Editing a nanobody against a ubiquinone-binding protein

The target is a ubiquinone-binding protein from Pseudomonadota, possibly one domain of it: MREVKRSALVAQTPGRMYALVNDVESYPSFVPWCHYARVESRSAEEIVATLGVRRGPLQAEFTTRNELEPPRRVRMHLLRGPFRTLEGEWLITPIGDVGTRVELTMRFEFASSLAAMMFEPLFEQTVASLVDAFVTRARELHV

The starting nanobody, numbered sequentially rather than by an antibody scheme: DVQLQASGGGSVQAGGSLRLSCVASQNNIIFPVMGWYRQVPGSQRERVALILGSIPFYAGSVEGRFTISRDNAKNSIYLQMNNLKPEDSAVYYCRAFDSRSYWGQGTQVTVSS

A model of the two together, with the target as the first chain:
């Protein structure tokens, strides 16, 4: 079992960041390792989304049920993928009047021992870089 | 401070339509997260529709019958409610969120059989 926790401060409003995090179909346009993204279904309570990962030798597809707890939280639950377990959480926290803390926590374990040895460290880096991609995107949207 | 004004409620027979409106009091504020909630006495508020940026989301019980839309020039969102059923009767509340969360005063919708 590995856990990744990554946070950053961005100069965007909490509402803008909440909307951006949930705009999963836009991820391929600014997340370098995200090869494709599909929304399988969406409702007022959840998004079922599939992400295609490509980063070096790591190529994987996984599907999560993203439980929406607006205005600040999304909980992610594994539906399909090469994991024995995968759970995640986005937290969006206002910081003063002008900033936002964006935090991602992900816990995961690959289904096979060989895949775990080969790819878990790379996937840790991949997950950590997701927050960095949002920081970069937040700067680009500053208008 | 920001105030949300919800309107458009009323009484209608089953199968009828209503359009709810929600106007924010401050100009030049665009809320990235807005939505409609409803509450029946004795129950928790339930989410009916959300709009995140430009992407609409609907509760399963209203999908295909209700449409959320926004007009940023008028600082407003709307809920078009078609083919209304008695179980849609409730007080409807609009919500907007950016740095803080804001709620409108409710507007009553009553659907008679």
């Amino acid at each position: 079992m590995r856990e990744v926790k990554r946070s950053a401060l961005v100069a965007q409003t909490p509402g803008r960041m909440y909307a951006l995090v949930n705009d999963v179909e836009s991820y391929p346009s600014f997340v370098p390792w995200c090869h494709y993204a599909r929304v399988e279904s969406r409702s007022a309570e959840e998004i079922v989304a599939t992400l295609g990962v490509r980063r070096g030798p790591l190529q994987a597809e996984f599907t999560t049920r993203n439980e929406l707890e607006p205005p600040r939280r999304v909980r992610m639950h594994l539906l399909r993928g090469p994991f024995r377990t995968l759970e995640g959480e986005w937290l969006i926290t206002p910081i003063g009047d002008v900033g936002t803390r964006v935090e991602l926590t992900m816990r995961f374990e690959f289904a096979s021992s060989l895949a775990a040895m080969m790819f878990e460290p790379l996937f840790e880096q991949t997950v950590a870089s997701l927050v960095d991609a949002f920081v970069t995107r937040a700067r680009e949207l500053h208008v | 401070d920001v105030q949300l004004q919800a309107s458009g409620g009323g009484s209608v027979q089953a199968g009828g339509s209503l359009r709810l409106s929600c106007v924010a009091s401050q100009n030049n504020i665009i809320f990235p997260v807005m939505g409609w909630y409803r509450q029946v006495p004795g129950s928790q508020r339930e989410r009916v529709a959300l709009i995140l940026g430009s992407i609409p989301f609907y509760a399963g019980s209203v999908e295909g019958r209700f449409t959320i839309s926004r007009d940023n020039a008028k600082n407003s969102i709307y809920l078009q409610m078609n083919n209304l059923k008695p179980e849609d009767s409730a007080v409807y509340y609009c919500r907007a969120f950016d740095s803080r969360s804001y709620w409108g005063q409710g507007t009553q919708v009553t659907v008679s059989s």

Every structure and every effect on binding here is computed rather than measured.

Step 1. Problem: Is a variant with p.Pro32Leu, p.Gly53Tyr and p.Phe97Leu predicted to outcompete the baseline, here the starting nanobody? Solution: No, it is expected to lose heavily. In the baseline, Pro32 in CDR1 rests on the target's helical Gly15 and Arg16, Gly53 in CDR2 grazes target Ala19, and Phe97 in CDR3 covers target Pro14, Gly15 and Pro71. Added bulk may crowd the helix, but the variant cannot be placed reliably, and no single edit can be blamed.

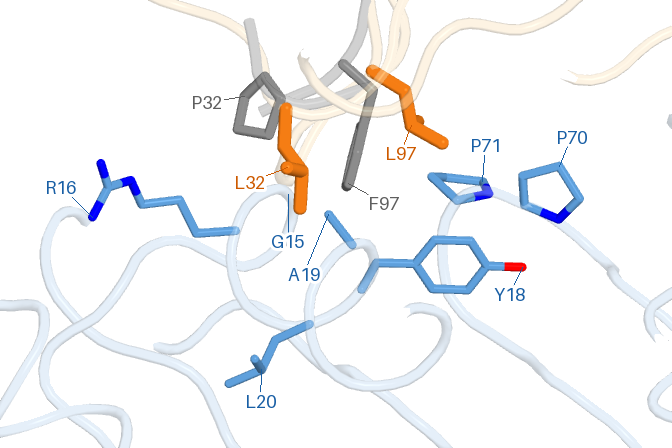
Edits p.Pro32Leu and p.Phe97Leu are overlaid on the baseline pose, with old side chains gray, new ones orange, and target residues such as Gly15, Arg16 and Pro71 blue. Dashes in these pictures mark polar contacts in a single prediction; the text counts only contacts that most of the models share.

Step 2. Problem: Does p.Pro56Ser improve or worsen predicted binding? Solution: It worsens it sharply. Pro56 in CDR2 only brushes target Arg42, so contacts do not explain why the variant finds no dependable fit. Proline restricts the backbone, and its loss may loosen the loop.

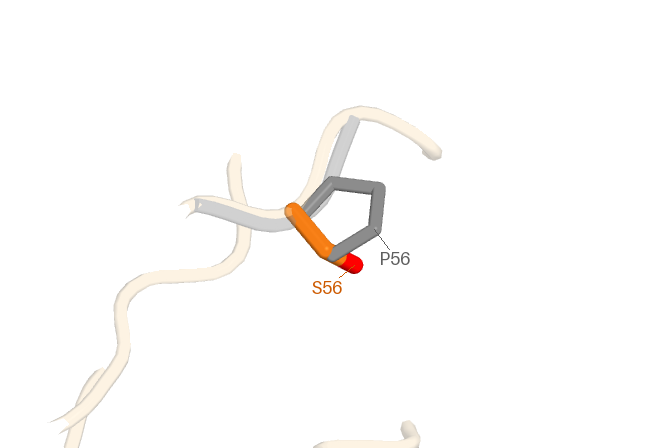
Edit p.Pro56Ser is overlaid on the baseline pose, with no target residue near enough to draw.

Step 3. Problem: True or false: the p.Phe97Trp variant is predicted to bind less tightly than the baseline. Solution: True, modelled binding is weaker. Phe97 lies against target Pro14, Gly15 and Pro71, whereas with tryptophan the binder's placement is uncertain. The larger double ring may be too much for this patch.

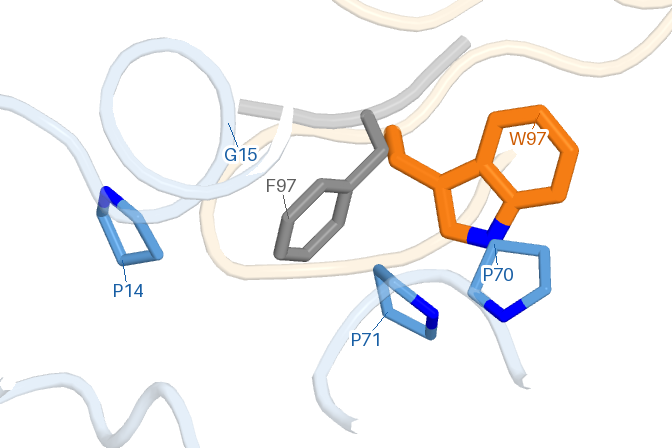
Edit p.Phe97Trp is shown with target Pro14, Gly15, Pro70 and Pro71.

Step 4. Problem: Would a variant with p.Ile30Arg, p.Ala59Leu, p.Arg95Tyr and p.Phe97Leu be expected to outcompete the baseline? Solution: Yes, by a wide predicted margin, and it becomes the baseline. The binder shifts on the target. In CDR3, Leu97 keeps the packing against target Gly15 and Pro71 but not Pro14, while Tyr95 skims target Pro71, where arginine skims Pro70 too. Leu59 in CDR2 adds a light touch on target Glu45 to that on Ala44, and position 30 in CDR1 has no lasting contact either way. Less polar side chains may suit the target's loops, but these small contact changes hardly explain the gain, and no edit earns sole credit.

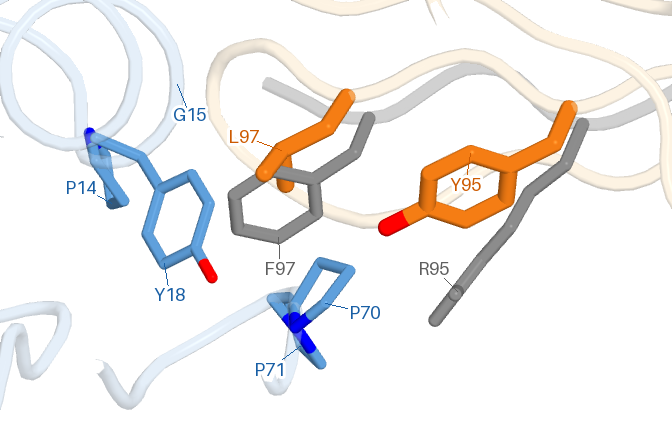
Edits p.Phe97Leu and p.Arg95Tyr are shown with target Pro14, Gly15, Pro70 and Pro71.

Step 5. Problem: Do p.Gly53Ser, p.Pro56Tyr and p.Asp98Thr together improve or worsen modelled binding? Solution: They worsen it greatly, leaving no trustworthy arrangement. In the baseline, Asp98 in CDR3 presses on and hydrogen-bonds to target Thr13, and bonds backbone to backbone with target Gly15. The Pro56 backbone now bonds to target Arg42, and Gly53 sits by target Ala19. Branched threonine may disturb the bonds at 98, though losing Pro56 could be enough, as step 2 suggests.

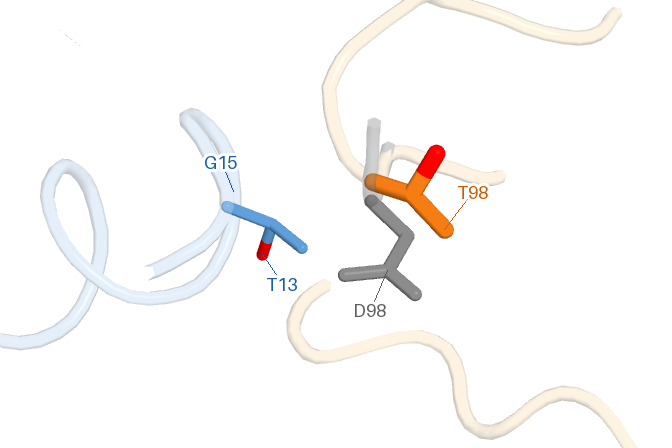
Edit p.Asp98Thr is overlaid on the baseline pose beside target Thr13 and Gly15.

Step 6. Problem: True or false: combining p.Pro32Arg, p.Gly53Tyr, p.Pro56Gln and p.Ser101Glu weakens predicted binding. Solution: True, and by a lot. Arg32 gives up proline's packing on target Gly15 and hydrogen-bonds to the backbone of target His142 and Val143, but it lies against target Arg16, which is also positive. Light touches become packing for Tyr53 on target Ala19 and for CDR3's Glu101 on target Pro71, while Gln56 keeps the backbone bond to target Arg42. Charge repulsion or the loss of the prolines may outweigh the added contact.

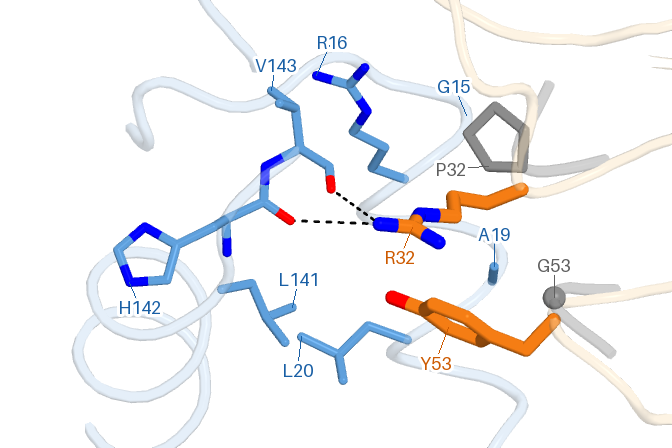
Edits p.Pro32Arg and p.Gly53Tyr are shown with target Arg16, Ala19, His142 and Val143.

Step 7. Problem: Is a variant with p.Pro32Gly, p.Pro56Trp and p.Ser99Asp predicted to beat the baseline? Solution: No, it is expected to fall far behind. Gly32, lacking a side chain, merely grazes the target helix, and Trp56 loses the backbone bond to target Arg42. Asp99 in CDR3, like serine, makes only glancing contact. Elsewhere, binder Val33 and Ile55 stop packing against target Gly15 and Arg42 respectively, although binder Arg47 gains target Glu45. The pattern suggests that both CDR1 and CDR2 sit less snugly.

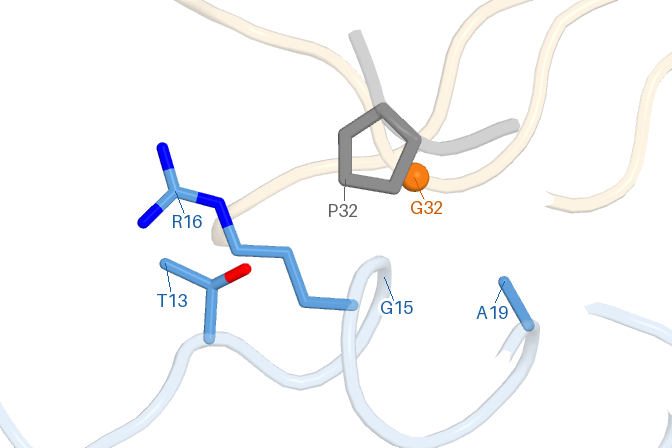
Edit p.Pro32Gly is shown with target Thr13, Gly15, Arg16 and Ala19.

Step 8. Problem: Does p.Pro32Tyr alone help or harm predicted binding? Solution: It harms it severely. Proline's compact ring fits against target Gly15 and Arg16, whereas tyrosine yields no reliable complex. Since the glycine variant also loses, proline's shape and rigidity may matter as well as its small size.

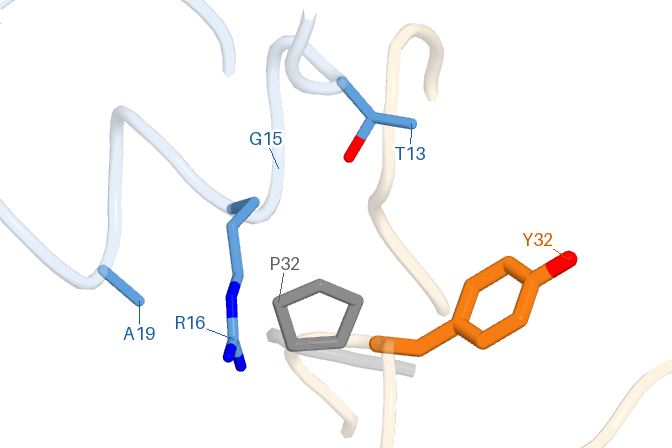
Edit p.Pro32Tyr is overlaid on the baseline pose near target Gly15, Arg16 and Ala19.

Step 9. Problem: True or false: a variant with p.Pro32Phe, p.Leu59Ala, p.Tyr95Arg and p.Leu97Phe is expected to bind less tightly than the baseline. Solution: True, far less tightly in the prediction, and its position is unresolved. Three edits restore starting residues near target Ala44, Gly15 and Pro71, undoing most of step 4. The other swaps the proline on the target helix for an aromatic ring, much as in step 8. Either change could account for the loss.

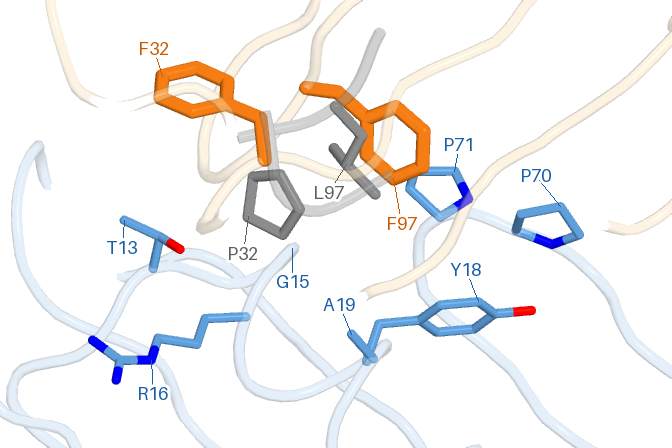
Edits p.Leu97Phe and p.Pro32Phe are shown with target Gly15, Arg16, Pro70 and Pro71.

Step 10. Problem: Would p.Leu52Phe, p.Leu97Phe, p.Ser99Asp and p.Ser101Gly give a predicted edge over the baseline? Solution: No, computed binding is much weaker, with no convincing placement. In the baseline, Leu52 in CDR2 leans on the target's helical Asn22, and Leu97 on target Gly15 and Pro71, while both serines hardly reach the target. Bulkier rings may fit poorly, but their effect cannot be separated from the new charge or glycine's flexibility.

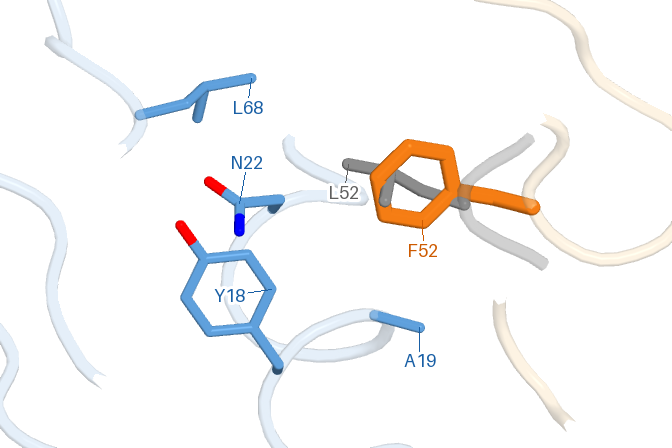
Edit p.Leu52Phe is overlaid on the baseline pose near target Tyr18, Ala19, Asn22 and Leu68.

Step 11. Problem: Does p.Ser99Ala improve or worsen predicted binding? Solution: It improves it, and Ala99 joins the baseline. Serine and alanine both just brush target Thr13 and Pro14, so the contacts offer no clear explanation. Perhaps this edge of the interface prefers a side chain without a polar hydroxyl.

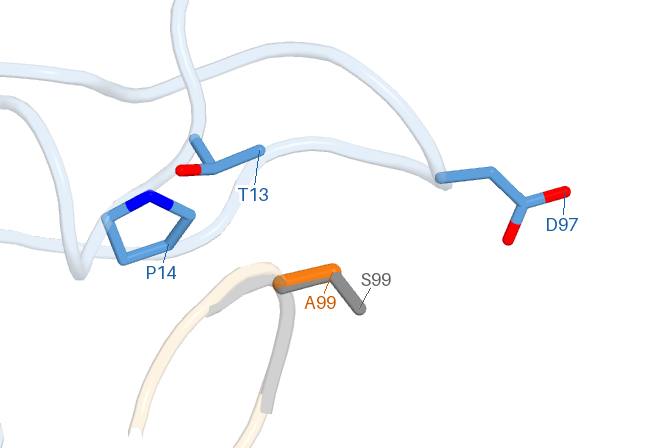
Edit p.Ser99Ala is shown with target Thr13, Pro14 and Asp97.

Step 12. Problem: True or false: combining p.Phe57Leu, p.Tyr58Ile and p.Ala99Val loosens predicted binding. Solution: False, modelled binding is tighter, and all three enter the baseline. Val99 packs against target Thr13, which alanine scarcely reaches. In CDR2, Leu57 keeps the target's strand residues Arg42 and Ser43 but gives up its Ile47, and Ile58 retains the backbone-to-backbone bond with target Ala44. Binder Ile55 and Leu59 also settle onto target Asp23 and Glu45 respectively. The new packing may explain the gain, which belongs to the edits as a group.

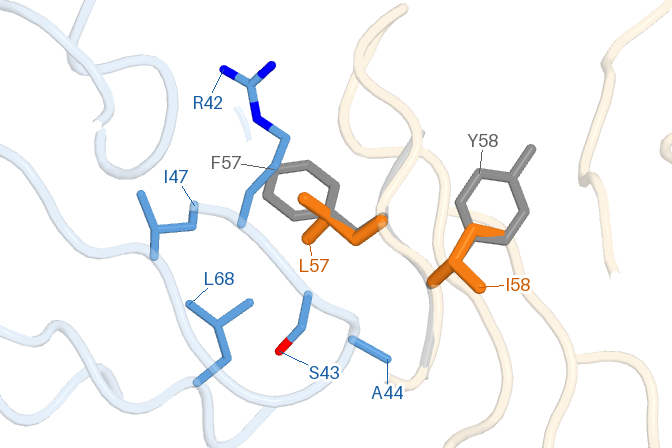
Edits p.Phe57Leu and p.Tyr58Ile are shown with target Arg42, Ser43, Ala44 and Ile47.

Step 13. Problem: Is a variant with p.Leu50Thr, p.Tyr95Leu and p.Leu97Asn expected to outcompete the baseline? Solution: No, it is predicted to lose badly and has no dependable pose. Leu50 in CDR2 grazes target Pro70, Tyr95 grazes target Pro70 and Pro71, and Leu97 rests on target Gly15 and Pro71. This patch is largely nonpolar, so polar threonine and asparagine may suit it poorly, though losing the tyrosine ring could also matter.

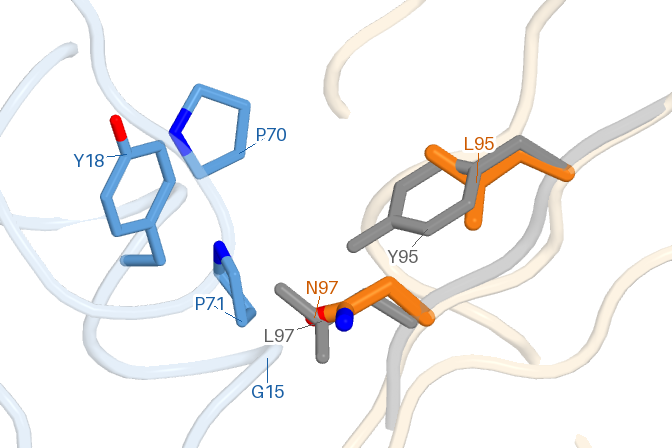
Edits p.Leu97Asn and p.Tyr95Leu are overlaid on the baseline pose near target Gly15, Pro70 and Pro71.

Step 14. Problem: Does p.Leu59Phe strengthen or weaken modelled binding? Solution: It weakens it greatly. Leu59 lies against the target's loop residue Glu45, and with phenylalanine no clear binding position emerges. Both are hydrophobic, so the likely trouble is the size and flat shape of the ring.

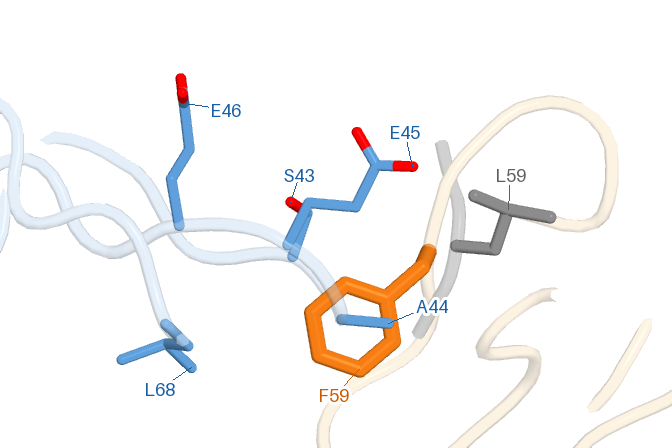
Edit p.Leu59Phe is overlaid on the baseline pose near target Ala44, Glu45 and Glu46.

Step 15. Problem: True or false: the p.Leu57Asp variant is predicted to bind less tightly than the baseline. Solution: True, the expected loss is large. Leu57 packs against target Arg42 and Ser43. Aspartate could in principle pair with that arginine, yet the variant cannot be placed with confidence. As leucine and phenylalanine both fit here, the site probably needs nonpolar surface more than an opposite charge.

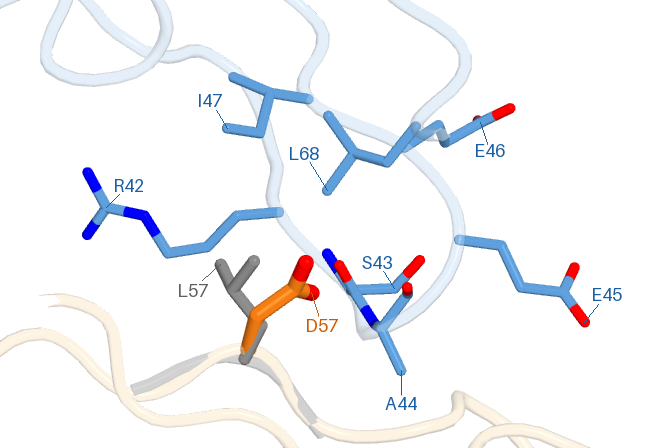
Edit p.Leu57Asp is overlaid on the baseline pose near target Arg42, Ser43, Ile47 and Leu68.

Step 16. Problem: Would a variant with p.Pro32Tyr, p.Leu57Phe and p.Val99Ser be predicted to beat the baseline? Solution: No, it is expected to trail by a long way. Tyr32 touches and hydrogen-bonds to target Arg16, Phe57 adds target Ile47 and Leu68, and binder Val33 and Arg47 gain packing too. However, binder positions 32, 99 and 59 lose their packing on target Gly15, Thr13 and Glu45 respectively. The new contacts apparently do not compensate, in keeping with the single edits of steps 8 and 11.

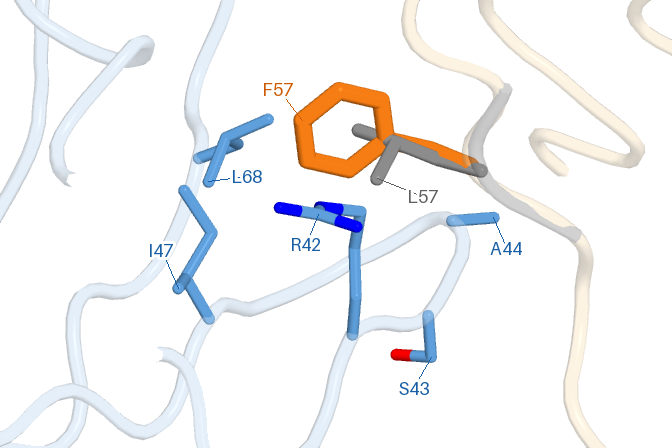
Edit p.Leu57Phe is shown with target Arg42, Ser43, Ile47 and Leu68.

The best design comes from step 12 and is predicted to bind far better than the start. It carries p.Ile30Arg, p.Phe57Leu, p.Tyr58Ile, p.Ala59Leu, p.Arg95Tyr, p.Phe97Leu and p.Ser99Val: DVQLQASGGGSVQAGGSLRLSCVASQNNIRFPVMGWYRQVPGSQRERVALILGSIPLILGSVEGRFTISRDNAKNSIYLQMNNLKPEDSAVYYCYALDVRSYWGQGTQVTVSS

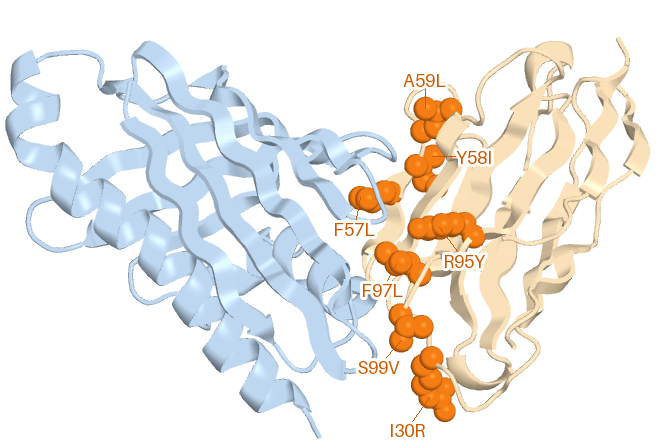
The final complex shows the target in pale blue and the binder in pale orange, with side chains that differ from the start as orange spheres.

The predictions favor medium-sized aliphatic side chains across much of this interface: Leu57 on target Arg42 and Ser43, Leu59 on target Glu45, Leu97 on target Gly15 and Pro71, and Val99 on target Thr13. Binder Leu52 and Ile55 add packing on target Asn22, Asp23 and Arg42. The predictions also favor keeping Pro32 against the target helix and Pro56 in CDR2.

The modelled hydrogen bonds run from framework Arg47 to the backbone of target Ala44 and Leu68, from the Ile58 backbone to target Ala44, and from Asp98 to target Thr13 and Gly15, though none of these binder positions is edited alone. Single edits argue against tyrosine at binder position 32, serine at 56 or 99, aspartate at 57, phenylalanine at 59 and tryptophan at 97. Combined edits suggest, less firmly, avoiding positive charge beside target Arg16 and small polar side chains against target Pro70 and Pro71.